Tuning a helical minibinder against a Streptomyces DUF6415 protein

The target is a DUF6415 family natural product biosynthesis protein from an unclassified Streptomyces, possibly one domain of it: MPSRQAVIDSAAVRETYNAALQVWVSDKTQPRVDELCGRMKDHIALLLPEVEDLAVRMRGEQRRLGIHVLTRVHRFMSHDGRDGAHRPAGYVQDLAGLSRALLGLYEHPGLLGEPTGVDEIAAIRHGQDSARPARRPLR

The starting binder has 73 residues: MSEEERRELREELRTVIALLIIYLENFLDFLEVLAKSDKSPEEIIELVREQTNRFIRHVREIVEYFVSFVRSV

Folding the sequences together gives this model.
Amino acid sequence: MPSRQAVIDSAAVRETYNAALQVWVSDKTQPRVDELCGRMKDHIALLLPEVEDLAVRMRGEQRRLGIHVLTRVHRFMSHDGRDGAHRPAGYVQDLAGLSRALLGLYEHPGLLGEPTGVDEIAAIRHGQDSARPARRPLR
Amino acid sequence: MSEEERRELREELRTVIALLIIYLENFLDFLEVLAKSDKSPEEIIELVREQTNRFIRHVREIVEYFVSFVRSV
């Protein structure tokens, strides 16, 4: 099955973000770096719905962390390419860091419980950042 | 400040710490790649400076988030 598979090849994700950093440091050849960035974006697109499905069931501090990471991924992807530069400073590093963070949550979601985070995750997915879980921390 | 409010602050601080560790690990991974490279000393210094500035920006953003969280109490 070519696209939209639910099965994540964790080794391929890890290999890609590591290679992107190494190639960028080594020679900065535009086609190779651009190719690896494209693959990282494909991996993020595959990981994102899987991590969101886990996050609705995450508990406590792990869910709070998941929300932070997911918010940062969505913010990054919404600004990708919009600033008029073909590749802003730190772009490769940001993609690699986000890929690594998503993969970490996917591989280690912690203890999962009832899906009590549906509204929070739906807000992030639809670009409604104001619905963050920390907005109403104290009664 | 109530005890519940204090507990919520501690939990969010622990979460912020976990997020900071993620960014720190990403920064250290880059430094490891750079340390194994064949770049000149001058190139290494410049790249370290750039990546340090990026890391500090991420830390500042996360800390400013936490300050806003505390002020929303």
């Amino acid at each position: 099955m070519p696209s939209r598979q639910a099965v994540i090849d964790s080794a391929a994700v890890r290999e890609t973000y590591n290679a992107a950093l190494q190639v960028w440091v080594s020679d900065k050849t535009q086609p190779r770096v651009d190719e690896l960035c494209g693959r990282m974006k494909d991996h993020i697109a595959l990981l994102l719905p899987e991590v969101e499905d886990l996050a609705v069931r995450m508990r406590g501090e792990q869910r709070r962390l998941g929300i932070h990471v997911l918010t940062r991924v969505h913010r990054f992807m919404s600004h990708d390419g919009r600033d008029g530069a073909h590749r802003p400073a730190g772009y490769v590093q940001d993609l690699a860091g986000l890929s690594r963070a998503l993969l970490g949550l996917y591989e280690h979601p912690g203890l999962l419980g009832e899906p009590t985070g549906v509204d929070e995750i739906a807000a992030i997915r639809h670009g409604q950042d104001s619905a963050r879980p920390a907005r109403r921390p104290l009664r | 400040m109530s005890e519940e409010e204090r507990r919520e602050l501690r939990e969010e601080l622990r979460t912020v710490i976990a997020l900071l560790i993620i960014y720190l690990e990403n920064f250290l991974d880059f430094l490891e790649v750079l340390a194994k490279s064949d770049k000149s000393p001058e190139e290494i210094i410049e790249l370290v400076r750039e990546q340090t500035n990026r890391f500090i920006r991420h830390v500042r953003e996360i800390v400013e988030y936490f300050v806003s969280f505390v002020r929303s109490v």

The site is mostly helical and draws on three stretches of the target: Tyr17 to Ser26, Gly60 to Arg72, and Ala89 to Ala101. It mixes hydrophobic side chains, such as Trp24, Val25 and Leu65, with charged ones, such as Glu61, Arg64, Asp94 and Arg100. The binder lays two helices and their connecting loop across this surface, and its ends initially reach the target's Pro137 and Leu138. All structures and effects described here come from computation, with no experimental measurement behind them. Each variant is compared with the parent sequence, meaning the best design so far.

We begin with V33A. In the binder's first helix, Val33 rests against the target's Gln22 and Val25. The variant ranks lower. Alanine still reaches both residues, and the binder's Leu34 now meets Val25 too, but a lone methyl group probably fills the space less well than valine does.

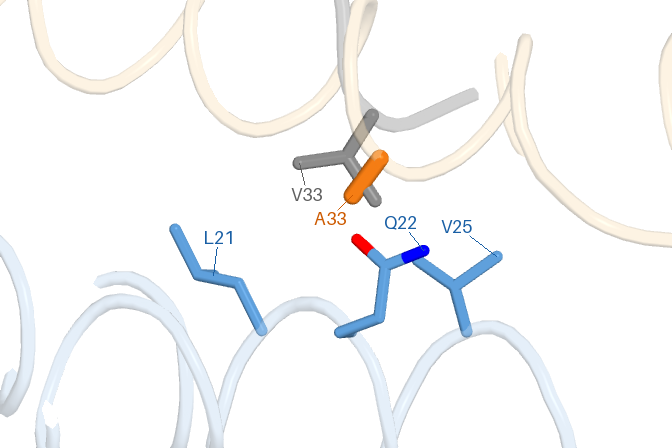
V33A beside the target's Leu21, Gln22 and Val25, with the old side chain in gray, the new one in orange and target residues in blue. In every panel, a dashed line is a polar contact in that particular model; the text counts only contacts that most of the models share.

R54K alters the second helix, where Arg54 lies against the target's Gly90 and forms a salt bridge with Asp94. This swap is predicted to diminish binding sharply. Lysine keeps both interactions and adds hydrogen bonds to the backbone of Ala89 and Gly90, so the contacts do not explain the drop. Arginine's broad, flat guanidinium group may simply suit this spot better than a compact amine.

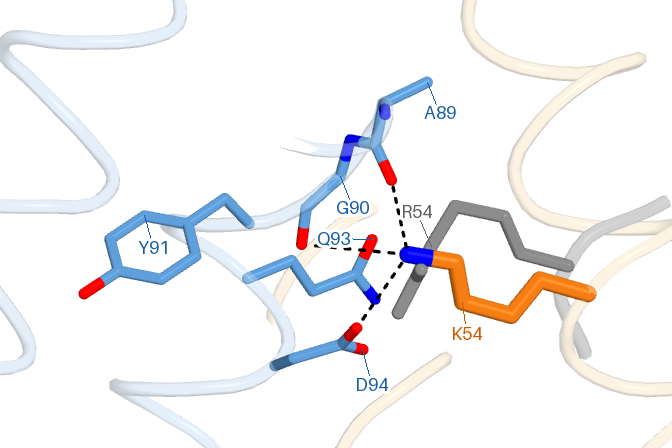
R54K with the target's Ala89, Gly90, Gln93 and Asp94.

V33N returns to the binder valine that touches the target's Gln22 and Val25. It ranks far lower, and the complex can no longer be modelled with confidence. Taken with the alanine result, this suggests that the position needs nonpolar bulk: an amide is costly to strip of water unless it finds hydrogen-bonding partners.

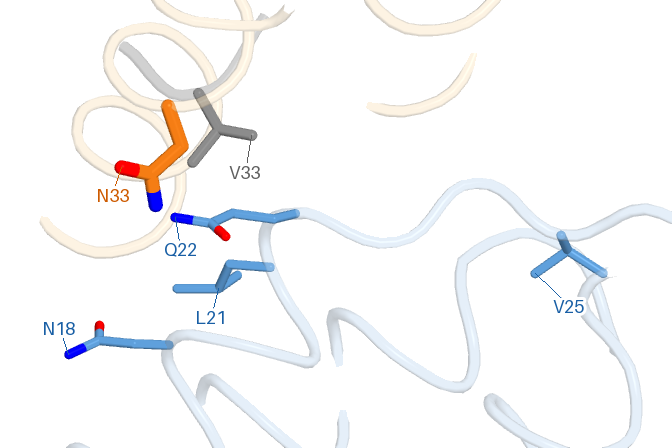
V33N near the target's Asn18, Leu21, Gln22 and Val25.

The next variant combines E12H and K39H. The binder's Glu12 forms a salt bridge with the target's Arg64 and a hydrogen bond with His68, while Lys39, in the loop, leans on Val25 and donates hydrogen bonds to the backbone of Val25 and Ser26. The pair ranks much lower, with no reliable placement of the binder. Histidine offers neither glutamate's negative charge nor lysine's reach, so either swap could be responsible.

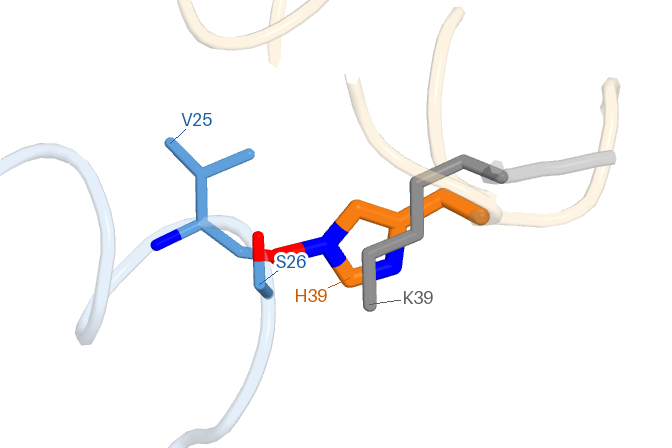
K39H next to the target's Val25 and Ser26.

E61M and F69L both fall in the second helix. The binder's Glu61 pairs with the target's Arg72, and its Phe69 touches the target's Pro137. Together the swaps are predicted to diminish binding greatly, and the docking becomes uncertain. Losing a charge pair or shrinking an aromatic side chain might each matter, but this variant cannot separate them.

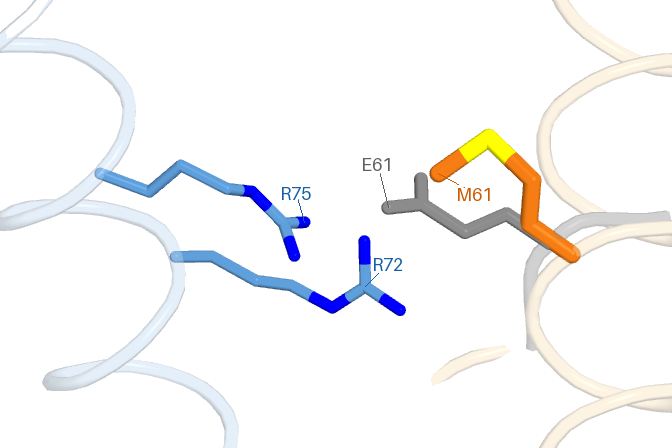
E61M, laid onto the earlier design's pose, with the target's Arg72 and Arg75.

I62L exchanges one isomer for another at a binder residue that contacts the target's Arg72. The variant falls far below the parent sequence. Leu62 has no lasting contact with the target, and in the first helix Glu8 loses the target's Arg64, Glu12 loses His68 and Ile22 loses Leu65. New hydrogen bonds from the binder's Arg54 and Tyr65 do not compensate. Such scattered changes suggest that the branching of this side chain influences how the two helices sit together.

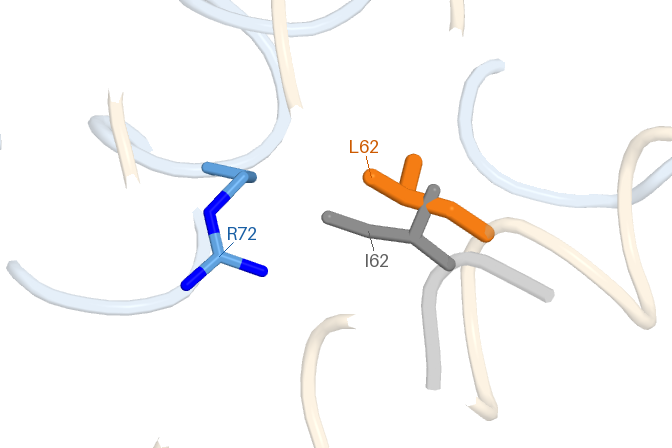
I62L beside the target's Arg72.

With L19H we move to the middle of the first helix, where Leu19 nestles against the target's Leu65 and His68. A large drop in rank follows, and the model gives no trustworthy binding arrangement. The likely problem is a polar ring in a place where leucine makes a hydrophobic contact at the center of the interface.

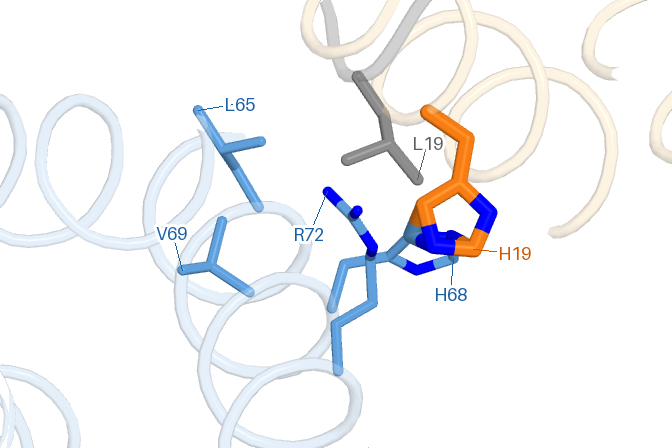
L19H among the target's Leu65, His68, Val69 and Arg72.

N26V and F30Y change neighboring turns of that helix. The binder's Asn26 hydrogen-bonds to the target's Arg100, and Phe30 covers Trp24 and Val25. This combination ranks far lower. Valine only grazes the target's Gln93, Gly97 and Arg100, whereas tyrosine keeps the phenylalanine's contacts and adds Gln93. The binder's Thr15, Leu19 and Ile22 also gain partners. The missing hydrogen bond is a plausible cause, though the added hydroxyl could be at fault too.

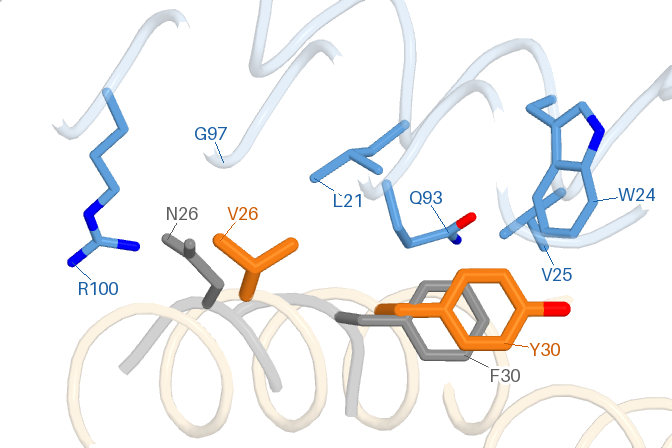
N26V and F30Y with the target's Trp24, Val25, Gln93, Gly97 and Arg100.

Another pair is E8L with L20I. The binder's Glu8 forms a salt bridge with the target's Arg64 and touches Leu138, while Leu20 has no consistent target partner. The variant ranks higher and becomes the parent sequence. Neither new residue engages the target steadily, and the binder's Glu11 also loses its salt bridge to Arg64, so the contacts offer no explanation. The benefit may lie in the binder's own helix stability or packing, and it cannot be assigned to one swap.

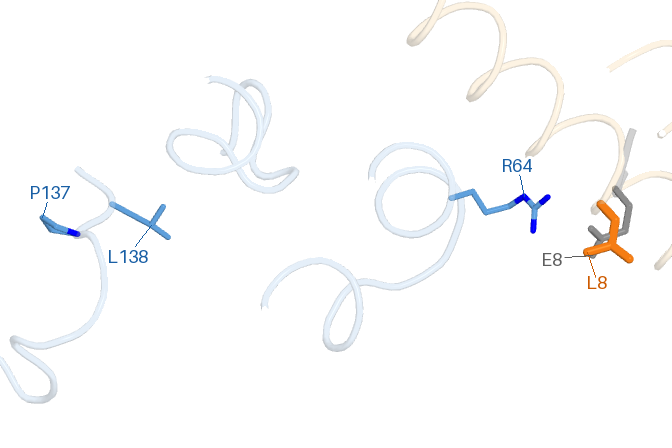
E8L near the target's Arg64, Pro137 and Leu138.

D29N removes the charge from a binder aspartate that lies against the target's Arg100 and forms a salt bridge with it. The swap is predicted to boost binding and is carried forward. Asn29 stays against Arg100 and hydrogen-bonds to both it and the target's Asn18. Elsewhere, the binder's Val33 loses the target's Val25, and the binder's Glu61 loses its bridge to Arg72. A neutral amide can donate as well as accept hydrogen bonds and is easier to bury than a carboxylate, either of which could help here.

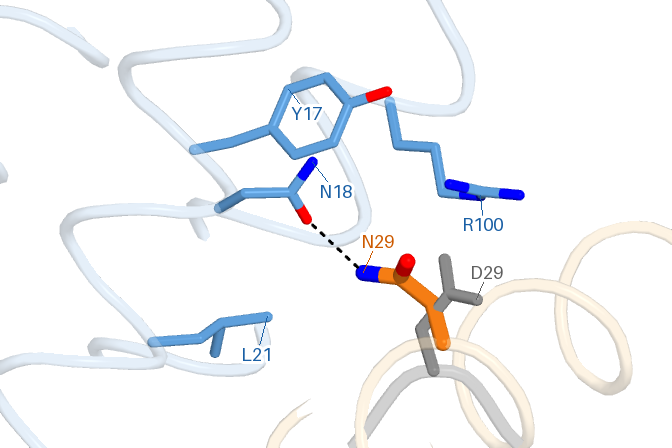
D29N with the target's Tyr17, Asn18, Leu21 and Arg100.

N26D makes the reverse chemical change one turn away. In the current parent sequence, Asn26 sits on the target's Gly97 and hydrogen-bonds to its backbone. Aspartate here ranks much lower. It gains a salt bridge to the target's Arg100 but gives up Gly97, and the binder's Ile22 and Gln51 lose Leu65 and Gln93, respectively, although Arg54 and Tyr65 pick up contacts. A small, neutral hydrogen-bonding group seems to fit against the glycine better than a charge does.

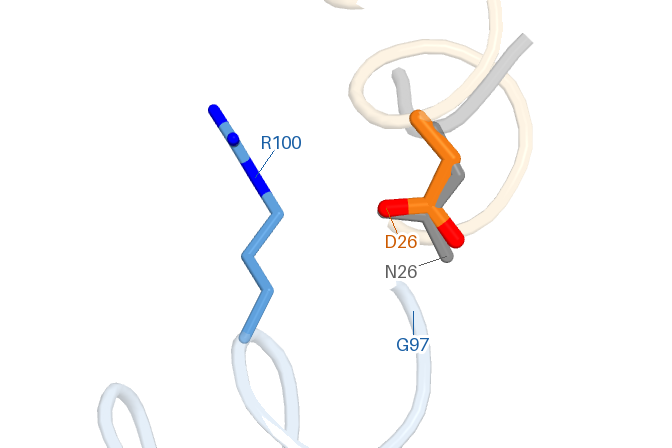
N26D beside the target's Gly97 and Arg100.

R14G and E25Q come next, together. The binder's Arg14 lies along the target's Glu61 and forms a salt bridge with it, while Glu25 only brushes Arg100. The result ranks far lower, and the binder's position is poorly defined. Glycine removes a whole side chain and tends to destabilize helices, which makes it the more obvious suspect, though this pair alone cannot show that.

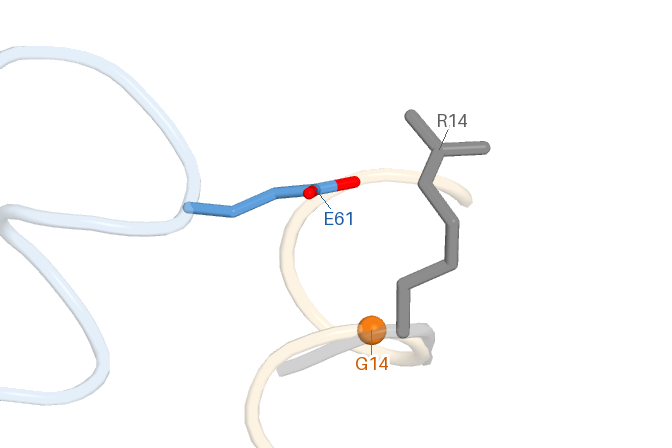
R14G, laid onto the earlier design's pose, with the target's Glu61.

R14G by itself removes the same arginine from the target's Glu61 while leaving the binder's Glu25 in place. It too is predicted to diminish binding severely. Gly14 hardly reaches Glu61, and the binder shifts on the target. The glycine is therefore enough to cause a large drop, whether through lost contact or a more flexible helix.

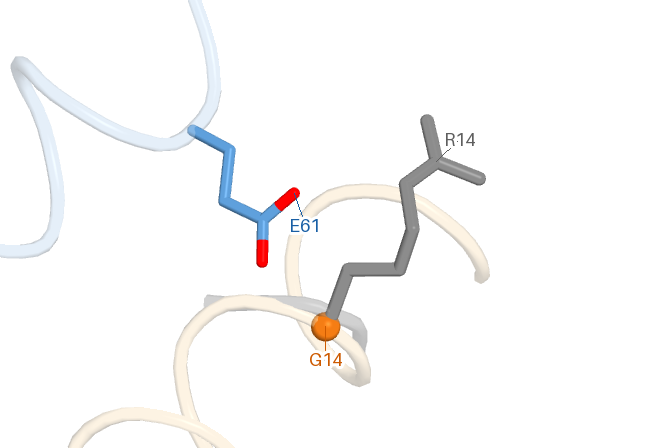
R14G alone, opposite the target's Glu61.

R14I is then paired with N29A, replacing the arginine that bridges to the target's Glu61 and the asparagine that bonds to Asn18 and Arg100. The rank is about unchanged, and the parent sequence stays. Ile14 still lies against Glu61, while Ala29 makes only glancing contact with Arg100. The binder's Val33 regains the target's Val25, and Phe30 loses Leu21. Unless the swaps offset each other, position 14 seems to need a substantial side chain more than a charge, and the earlier gain at position 29 may owe more to removing the carboxylate than to new hydrogen bonds.

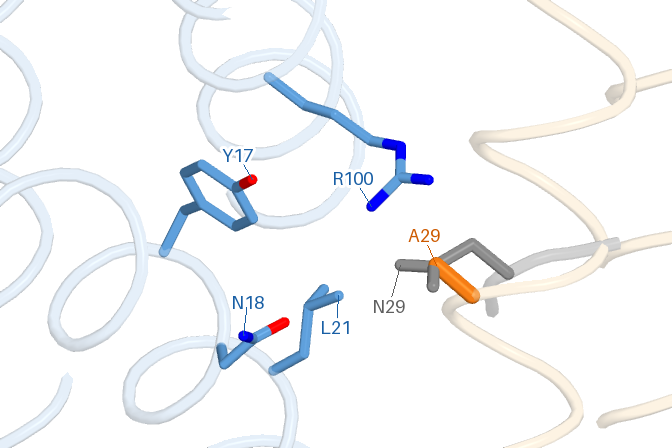
N29A with the target's Tyr17, Asn18, Leu21 and Arg100.

L19A and I22L alter the hydrophobic face of the first helix. Leu19 now contacts the target's Leu65, His68 and Arg72, and Ile22 contacts Leu65 and Ala101. This variant ranks well below the parent sequence, a large loss. Ala19 scarcely reaches Leu65 and His68, and Leu22 retains only Ala101. The binder's Tyr23 gains a hydrogen bond to His68, but Glu12 loses one, Arg14 loses its salt bridge, and Thr15 leaves Leu65. Uncovering the target's Leu65 probably loosens this whole stretch, though the two swaps' shares are unknown.

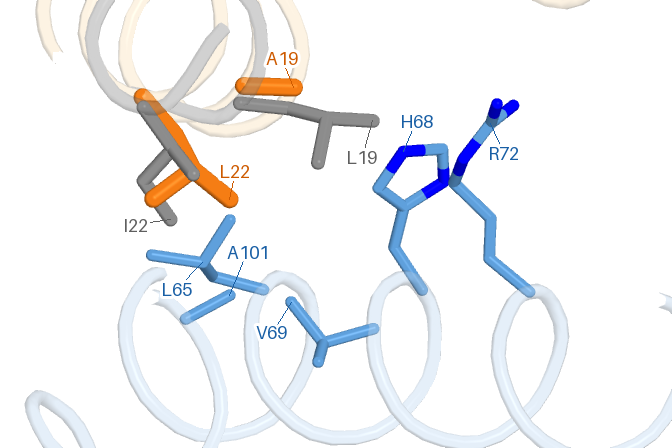
L19A and I22L around the target's Leu65, His68, Val69, Arg72 and Ala101.

I44K changes a residue in the binder's second helix that has no regular contact with the target. It ranks higher and joins the parent sequence. Lys44 makes no steady contact either, and the only interface change is that the binder's Phe30 loses the target's Leu21, which does not explain the gain. If the position faces solvent, lysine may simply suit the binder's surface better than isoleucine.

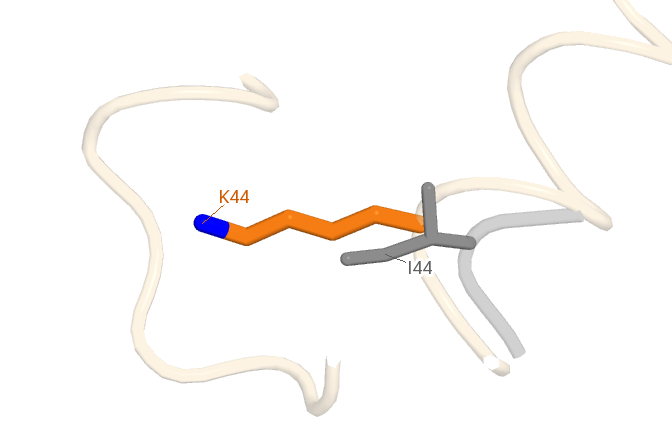
I44K, with no target residue close enough to be drawn.

T15Y puts a large aromatic ring where the binder's Thr15 fits against the target's Arg64 and Leu65. The prediction is greatly diminished binding. Tyrosine keeps both partners and also reaches the target's Glu61, but the binder's Glu12 and Tyr65 lose their interactions with His68. The ring may wedge the helices away from the target in a space better suited to threonine.

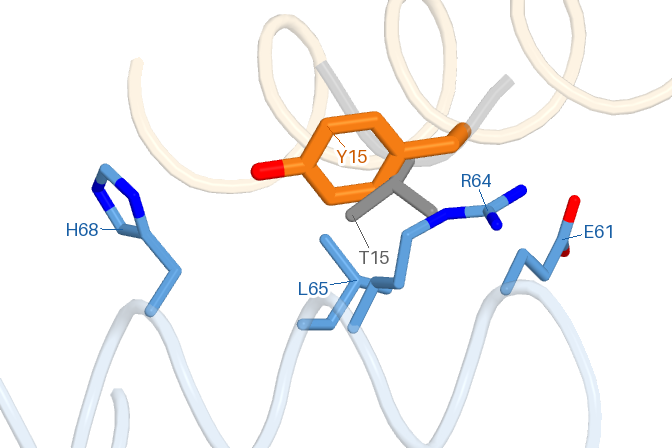
T15Y among the target's Glu61, Arg64, Leu65 and His68.

N26K replaces the binder asparagine that bonds to the backbone of the target's Gly97. It ranks far lower, leaving no dependable model of the complex. A long, positive side chain probably crowds the glycine and is repelled by the nearby Arg100. As with aspartate and valine, it cannot reproduce asparagine's compact, neutral amide.

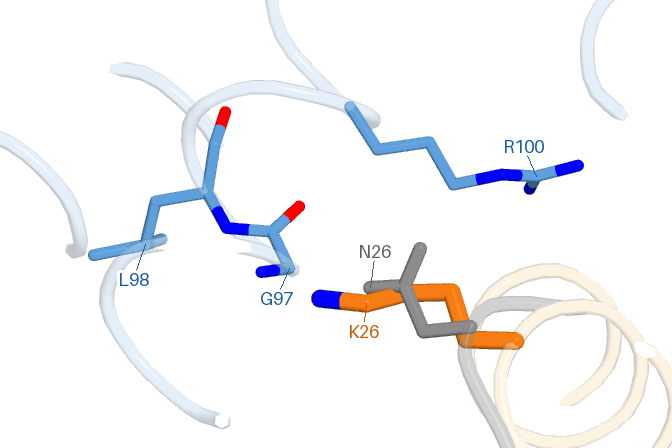
N26K, laid onto the earlier design's pose, with the target's Gly97, Leu98 and Arg100.

L34F enlarges a binder residue that only skims the target's Val25. The variant ranks lower and is not kept. Phenylalanine gets no better hold on Val25, although the binder's Leu47 now meets it and Ile62 meets Arg72. These contacts do not account for the decline; the ring may disturb the binder's own packing.

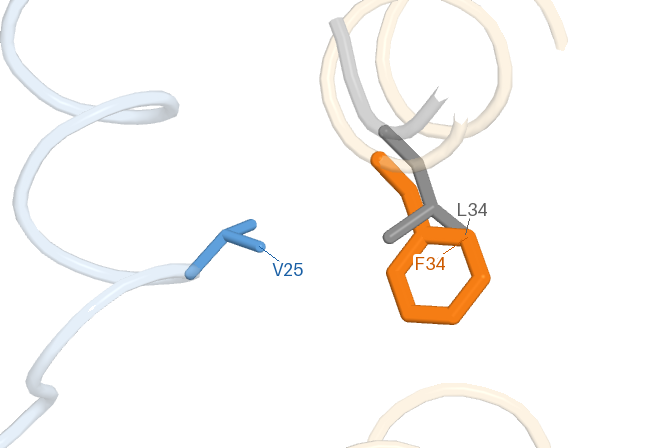
L34F near the target's Val25.

The best design carries E8L, L20I, D29N and I44K. It ranks far higher than the start, and its interface is predicted with confidence. Its sequence is: MSEEERRLLREELRTVIALIIIYLENFLNFLEVLAKSDKSPEEKIELVREQTNRFIRHVREIVEYFVSFVRSV

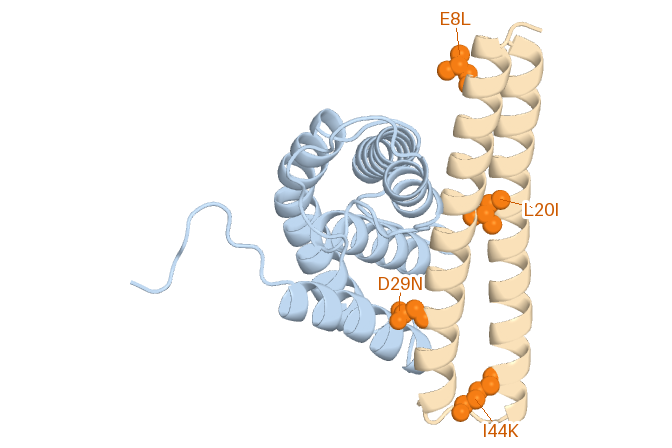
The final complex, with the target in pale blue, the binder in pale orange and the side chains that differ from the start as orange spheres.

The predictions favor a binder that closely covers two hydrophobic patches. Around the target's Leu65 and His68, that means a small Thr15 and Ala18, with aliphatic Leu19 and Ile22, flanked by Tyr23 and Tyr65. Along the target's Leu21 to Val25, it means Phe30, Val33 and Leu47, with Lys39 bonding to the backbone at Val25 and Ser26. Between these patches, they favor asparagine at binder position 26, against the target's Gly97, and a neutral residue at position 29, beside Arg100. At the edges, the favored design keeps Arg54 on the target's Asp94, Glu12 on Arg64 and His68, and a sizeable side chain at position 14 against the target's Glu61.

The changes to avoid, on these predictions, are polar residues at binder positions 19 and 33, a smaller residue at 33, either charge at 26, glycine at 14, and aromatic bulk at 15 or 34. Even conservative swaps of Arg54 and Ile62 are disfavored. Extra salt bridges are no guarantee of better predicted binding, and positions that never steadily touch the target are worth exploring.